The target is a DUF982 domain-containing protein from Phyllobacterium. Its site is a mostly helical surface with adjoining loops, where charged and nonpolar side chains lie close together.

Target sequence: MRRLRFESVTVETRHVGRYRVIASVDAAADFLAHDWPTEKGPIHLRARIACLDALENALSADEAREAFIEAAKESGILIRDDR

The binder is a nanobody with this starting sequence: QVQLQESGGGLVQAGGSLRLSCAASGGTDLIQAMAWFRQAPGKAREFAAGIRLFNGRTDYEDSVKGRFTISRDNAKNTMYLQMNSLKPEDTAVYYCAAANRSTARGIWDESKFKYWGKGTQVTVSS

The two are predicted to dock like this:
Amino acid sequence: MRRLRFESVTVETRHVGRYRVIASVDAAADFLAHDWPTEKGPIHLRARIACLDALENALSADEAREAFIEAAKESGILIRDDR
Amino acid sequence: QVQLQESGGGLVQAGGSLRLSCAASGGTDLIQAMAWFRQAPGKAREFAAGIRLFNGRTDYEDSVKGRFTISRDNAKNTMYLQMNSLKPEDTAVYYCAAANRSTARGIWDESKFKYWGKGTQVTVSS
Repeated sequence: MRRLRFESVTVETRHVGRYRVIASVDAAADFLAHDWPTEKGPIHLRARIACLDALENALSADEAREAFIEAAKESGILIRDDR
Repeated sequence: QVQLQESGGGLVQAGGSLRLSCAASGGTDLIQAMAWFRQAPGKAREFAAGIRLFNGRTDYEDSVKGRFTISRDNAKNTMYLQMNSLKPEDTAVYYCAAANRSTARGIWDESKFKYWGKGTQVTVSS
């Protein structure tokens, strides 16, 4: 429940000028899998695996958040990381 | 499919330095973590240093903190272990290992590592 939430990360969506606030591992995993707006690089794959590991309690929510941020940087869609 | 090749081992005097390299090939996009393990004569293999590729964070076994530094060159798919202030008790075979699943901070169980190199011998003489 709460242990899979994390401090929000704001990213750009497929709809230019529209943003999404991601604040949980579930939301990050879904965005990585279904809503990623650009080409997927190797860091995108690492973030998907990190989110899956966190959902299996093998990684913390904050560690998955760090991986998601790195993927967003790789794709140039990171707007804000609220630390 | 991931193949790991260590290099840089050898004989060195106590107080000296060595730099180990581990070149990774095949399926490297799937690697989530890499680590160095070491096995002293007659002892169990133990974790020495690790790096998580999904966030770049590193961890060290207590006896090597401050003396060893793990790093990675992403362009070359190569991990390094800089070993300074070497002691005779650092004598061991050093193994490069890689995992295709994430490792939590401070948890470097060798059973999580699917891919292993053949090892490189480090001998530190007094």

Every complex here is a computed model, and every outcome a prediction rather than a measurement. Numbering is sequential along each chain and follows no antibody scheme. Each round is compared with the reference, the best design so far.

## Round 1: Neighbors in CDR2

What happens when the binder takes Leu53Asp and Phe54Lys? The variant ranks worse, and the starting design remains the reference. Leu53 rests against target Arg46, and Phe54 against target Ala50, Leu59 and Ala67, whereas the variant has no reliable placement. Charges probably suit this largely nonpolar patch poorly, though neither substitution can be blamed alone.

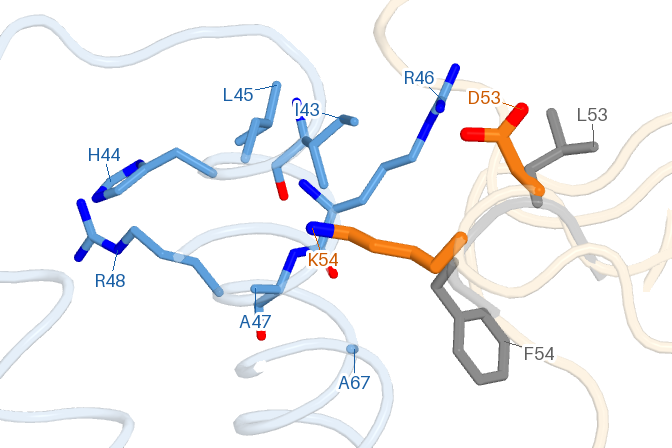
Leu53Asp and Phe54Lys are overlaid on the reference pose near target Arg46 and Ala67, with old side chains gray, new ones orange and target residues blue. These views use one predicted model apiece and draw its polar contacts as dashes; the description keeps to bonds found in a majority of the models.

## Round 2: Position 103

Does Thr103Ile in CDR3 make a difference? Predicted affinity is higher, and this becomes the reference. Threonine grazes target Leu59 and Glu63, and isoleucine only Leu59. A nonpolar side chain may be a better neighbor for that leucine, but such faint contacts explain little.

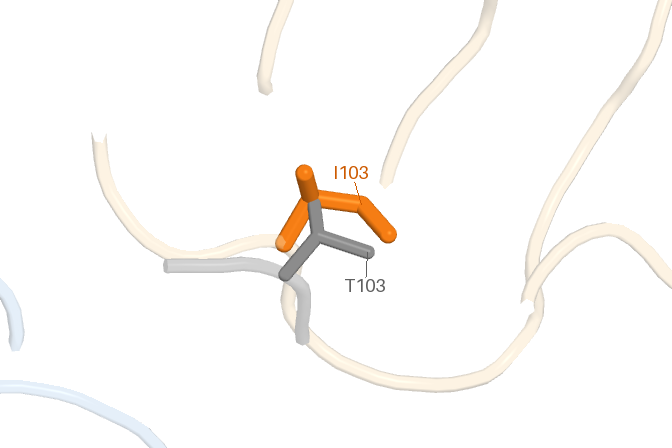
Thr103Ile is shown, with no target residue near enough to draw.

## Round 3: A pair in CDR1

How do Asp29Trp and Gln32Met fare together? They rank better, and both are carried forward. Gln32 lies against target Arg46 and Ile49 and hydrogen-bonds to the Arg46 backbone. Methionine gives up that bond but extends the packing to Ala50. Asp29 skims target Pro42 and Leu45, tryptophan only Leu45, and binder Asn55 stops packing against target Glu66. Added nonpolar contact may help, though the credit cannot be divided.

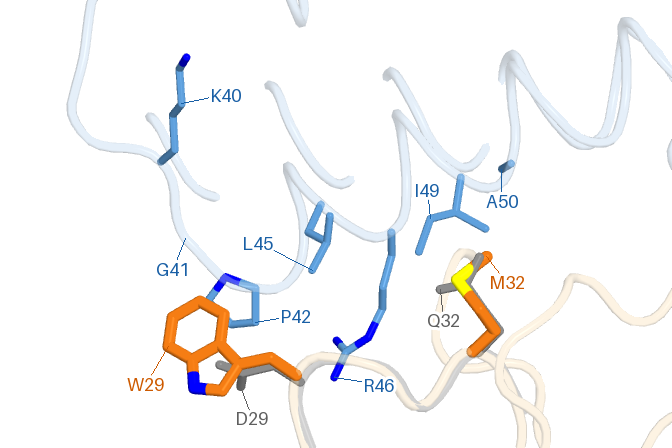
Asp29Trp and Gln32Met appear with target Pro42, Leu45, Arg46, Ile49 and Ala50.

## Round 4: Positions 29 and 54

What about Trp29Val with Phe54Arg? Predicted affinity is far lower, so neither is kept. In the reference, Trp29 only brushes target Leu45, while Phe54 sits against target Leu59, Glu63 and Ala67. The variant yields no convincing complex. As in round 1, a positive charge at 54 is a plausible cause, but again it is not tested alone.

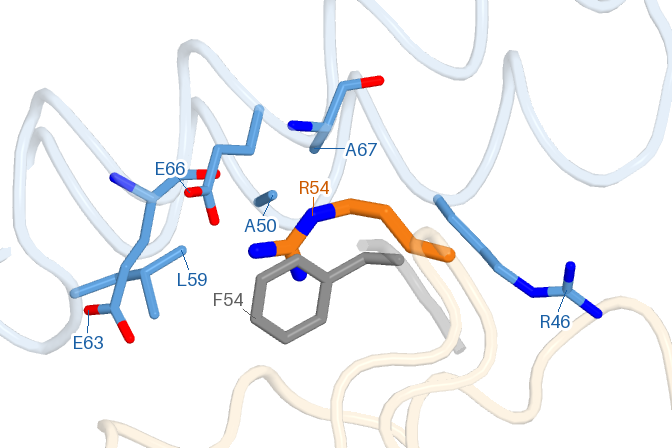
Phe54Arg is overlaid on the reference pose among target Leu59, Glu63 and Ala67.

## Round 5: Position 54 alone

And if the only substitution is Phe54Val? The design ranks better and becomes the reference. Valine keeps the contact with target Ala67 and exchanges Leu59 and Glu63 for Arg46.

Elsewhere, binder Arg105 gains a salt bridge to target Asp62 and packing against Glu63, and binder Asn55 trades its hydrogen bond to Glu66 for contact with Glu70. Binder Met32 and Arg57 lose their packing against target Ala50 and Glu66, respectively. The smaller side chain may let the loops settle differently.

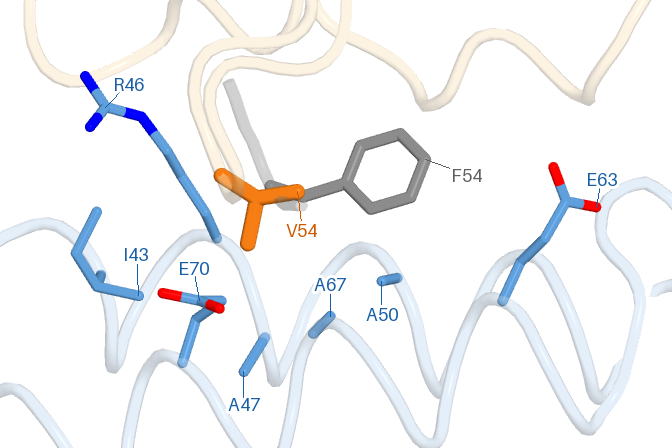
Phe54Val is shown with target Arg46, Ala50, Ala67 and Glu70.

## Round 6: Across CDR2 and CDR3

Where do Arg57Asn and Ser102Glu take the design? It ranks far worse, and the reference stands. Arg57 forms a salt bridge with target Glu66. Ser102 hydrogen-bonds to target Asp53 through both backbone and side chain, and nestles against Leu59. The variant cannot be placed with confidence, perhaps because it removes a positive charge and adds a negative one opposite acidic residues.

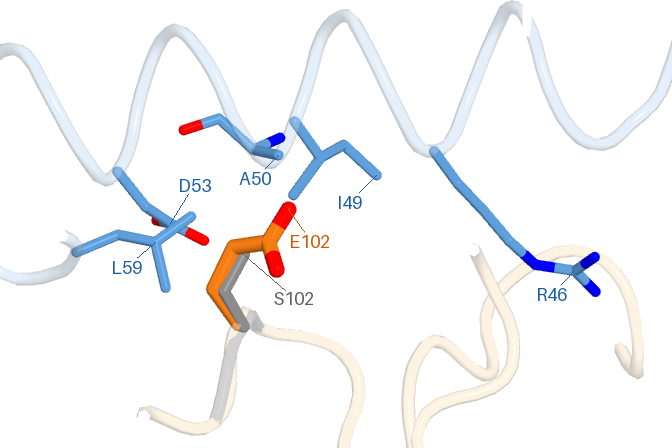
Ser102Glu is overlaid on the reference pose beside target Asp53 and Leu59.

## Round 7: Across CDR1 and CDR3

What if Ser102Glu is paired with Met32Ala instead? Predicted affinity is again far lower, and the pair is dropped. No dependable pose emerges. Alanine probably lacks methionine's reach toward target Arg46 and Ile49, but the glutamate facing target Asp53, common to both rounds, could also account for the result.

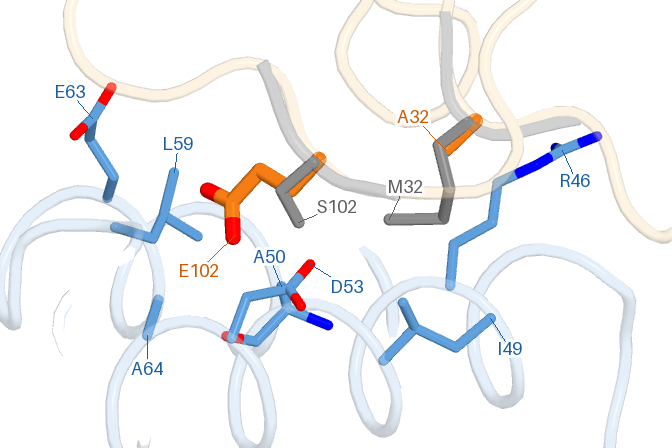
Met32Ala and Ser102Glu are overlaid on the reference pose near target Arg46, Ile49 and Asp53.

## Round 8: Two arginines

How does the binder respond to Arg57Tyr and Arg105His? It ranks far worse, and both arginines stay. In the reference, Arg57 pairs with target Glu66, and Arg105 with target Asp62, Glu63 and Glu66. The variant's position is uncertain, and tyrosine and a mostly neutral histidine presumably cannot replace those salt bridges.

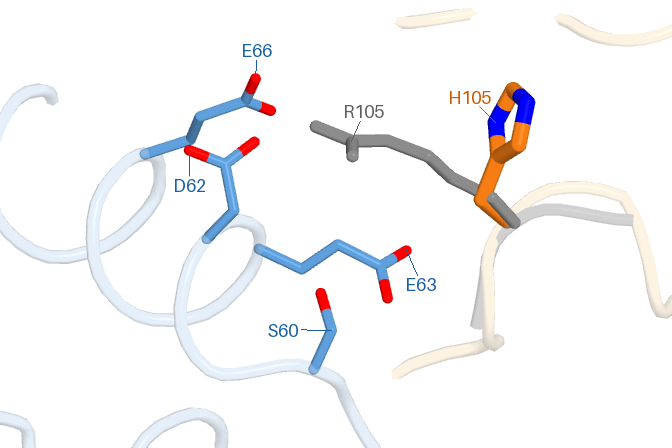
Arg105His is overlaid on the reference pose facing target Asp62, Glu63 and Glu66.

## Round 9: Glycine at 102

What does Ser102Gly do by itself? Predicted affinity is far lower, so serine stays. Glycine lacks the hydroxyl that bonds to target Asp53 and may also loosen the loop. Either could explain why no clear binding mode appears.

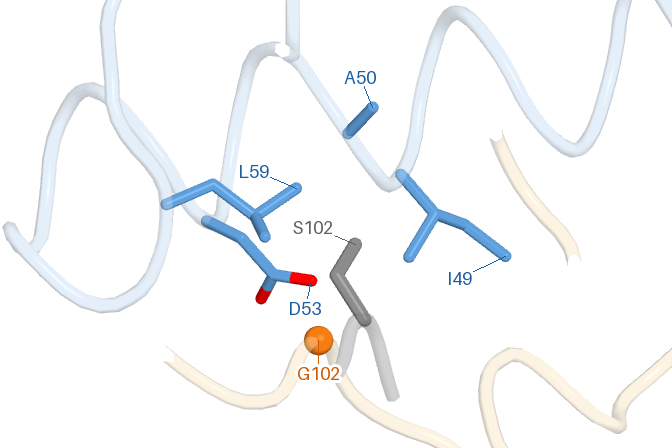
Ser102Gly is shown with target Asp53 and Leu59.

## Round 10: Leucine at 54

Does the extra carbon of Val54Leu matter? The variant ranks far worse, and valine is retained. Valine fits against target Arg46 and Ala67, while the leucine design has no trustworthy pose. Size alone is an unlikely reason, since the larger phenylalanine is accommodated in earlier designs. Branching may matter, but the contacts do not settle it.

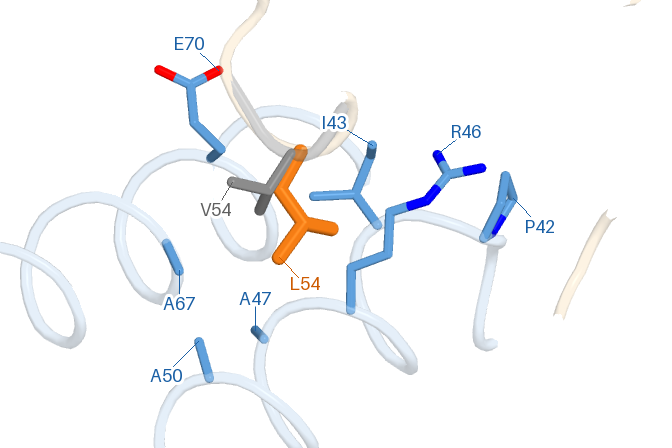
Val54Leu is overlaid on the reference pose near target Arg46 and Ala67.

## Round 11: Leucine at 102

How does Ser102Leu compare with the reference? It ranks far worse and is set aside. Leucine might seem a good partner for target Leu59, but its side chain cannot hydrogen-bond to Asp53 and may crowd the space serine occupies. The modelled complex is unreliable.

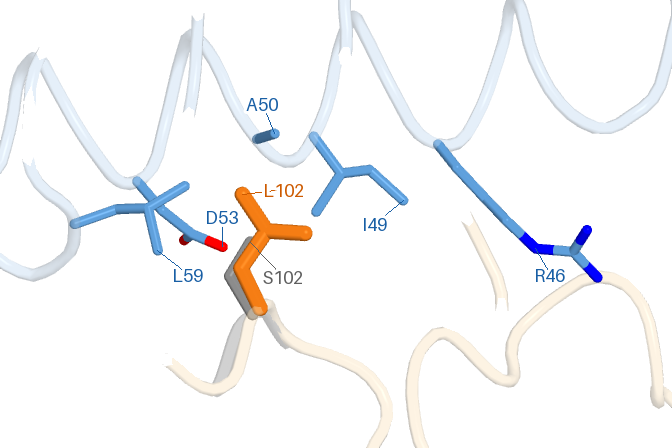
Ser102Leu is overlaid on the reference pose beside target Ala50, Asp53 and Leu59.

## Round 12: Positions 30 and 107

What comes of Leu30Ser with Ile107Asp? Predicted affinity is higher, and both enter the reference. Neither original residue touches the target consistently, nor does Asp107, and Ser30 only brushes target Leu45 and Ile49. Nearby, however, binder Thr28 gains a backbone hydrogen bond with target Arg46, and binder Trp29 settles against target Gly41 and Pro42. This suggests that CDR1 shifts, though either substitution could be responsible.

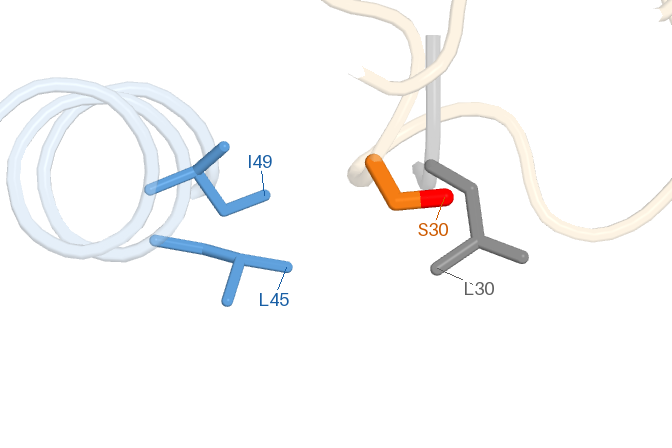
Leu30Ser appears with target Leu45 and Ile49.

## Round 13: Position 57 alone

What is the effect of Arg57Leu? The design ranks far worse, leaving the reference unchanged. Leucine cannot form the salt bridge to target Glu66, and no secure pose results. This single substitution supports the inference that losing Arg57 also contributes in rounds 6 and 8.

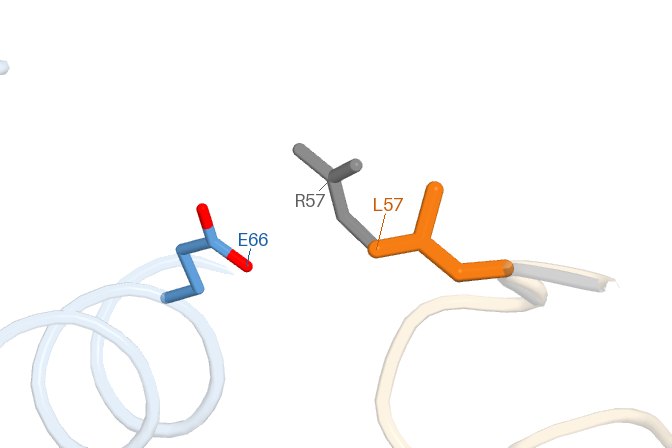
Arg57Leu is overlaid on the reference pose opposite target Glu66.

## Round 14: Asparagine at 102

What about a polar exchange, Ser102Asn? Predicted affinity is far lower, and it is not adopted. Asparagine can donate hydrogen bonds, yet serine's arrangement with target Asp53 and Leu59 gives way to an ill-defined complex. Polarity apparently needs the matching size and geometry.

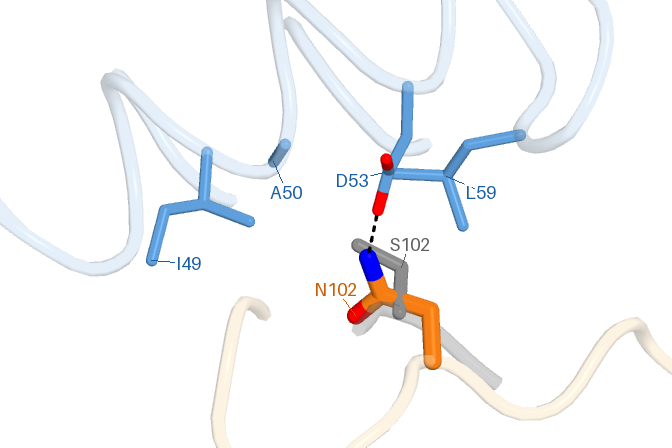
Ser102Asn is shown near target Ala50, Asp53 and Leu59.

## Round 15: Positions 29 and 102

Where do Trp29Asn and Ser102His rank? Far worse than the reference, which stays in place. The pair removes the ring lying against target Gly41 and Pro42 and the hydroxyl bonded to target Asp53, leaving the pose in doubt. Earlier rounds suggest that losing serine could be enough.

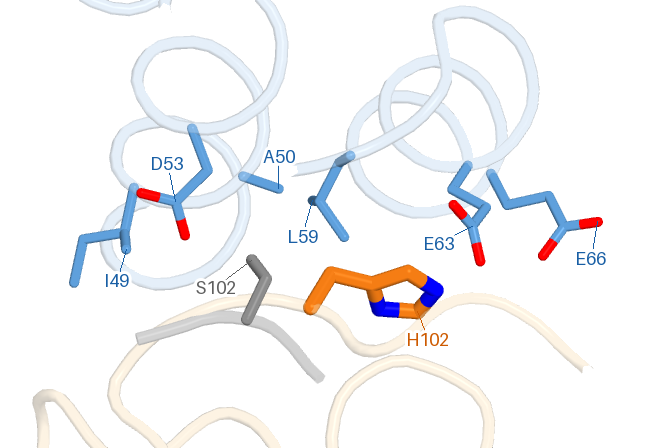
Ser102His appears with target Asp53, Leu59 and Glu63.

## Round 16: Neighbors in CDR3

What do Ile103Trp and Ala104Trp bring? They give far lower predicted affinity and are not kept. Both original residues lightly touch target Leu59 and Glu63, and Ala104 also skims Ala58. The variant finds no reliable placement, possibly because two bulky rings disturb the loop between binder Ser102 and Arg105.

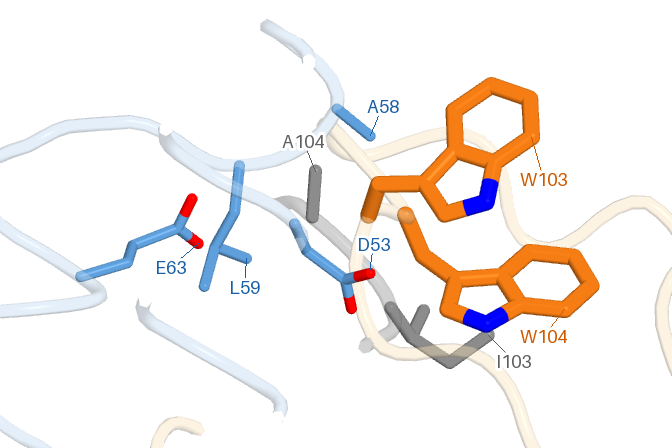
Ile103Trp and Ala104Trp are shown with target Asp53, Ala58, Leu59 and Glu63.

## What the target wants

The best design is that of round 12, which ranks far better than the start and has a confidently predicted interface. It carries Asp29Trp, Leu30Ser, Gln32Met, Phe54Val, Thr103Ile and Ile107Asp.

Final sequence: QVQLQESGGGLVQAGGSLRLSCAASGGTWSIMAMAWFRQAPGKAREFAAGIRLVNGRTDYEDSVKGRFTISRDNAKNTMYLQMNSLKPEDTAVYYCAAANRSIARGDWDESKFKYWGKGTQVTVSS

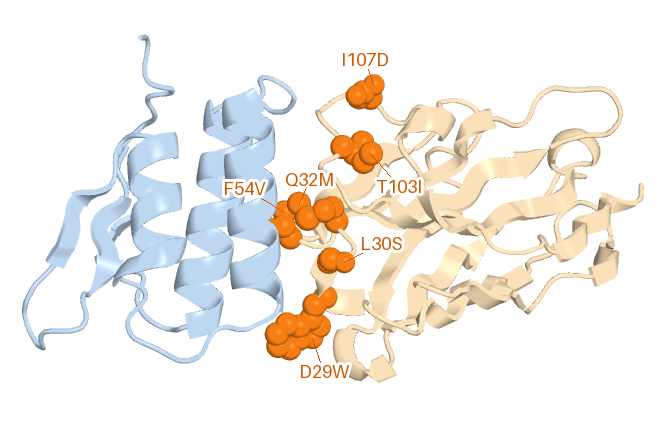
The final complex is shown with the target pale blue, the binder pale orange and side chains that differ from the start as orange spheres.

The predictions favor positive side chains opposite the target's acidic residues: binder Arg57 at Glu66, and binder Arg105 at Asp62 and Glu66. Binder Arg101 likewise pairs with target Asp53 and Glu56, though it is never varied. At binder position 102 they favor serine, whose small hydroxyl-bearing side chain bonds to target Asp53. Every design that replaces it ranks far worse.

Around target Arg46, they favor nonpolar packing and backbone hydrogen bonds with CDR1. Compact Val54 on the binder has the most direct support. Binder Met32, against target Ile49 and Ala50, and Trp29, against target Gly41 and Pro42, are supported as a pair. At the edge of the interface, isoleucine is preferred to threonine at 103.

The predictions argue against removing the arginines at 57 and 105, replacing Ser102 or putting leucine at 54. On the evidence of paired substitutions, they also disfavor charges at 53 and 54 and bulky rings at 103 and 104 together.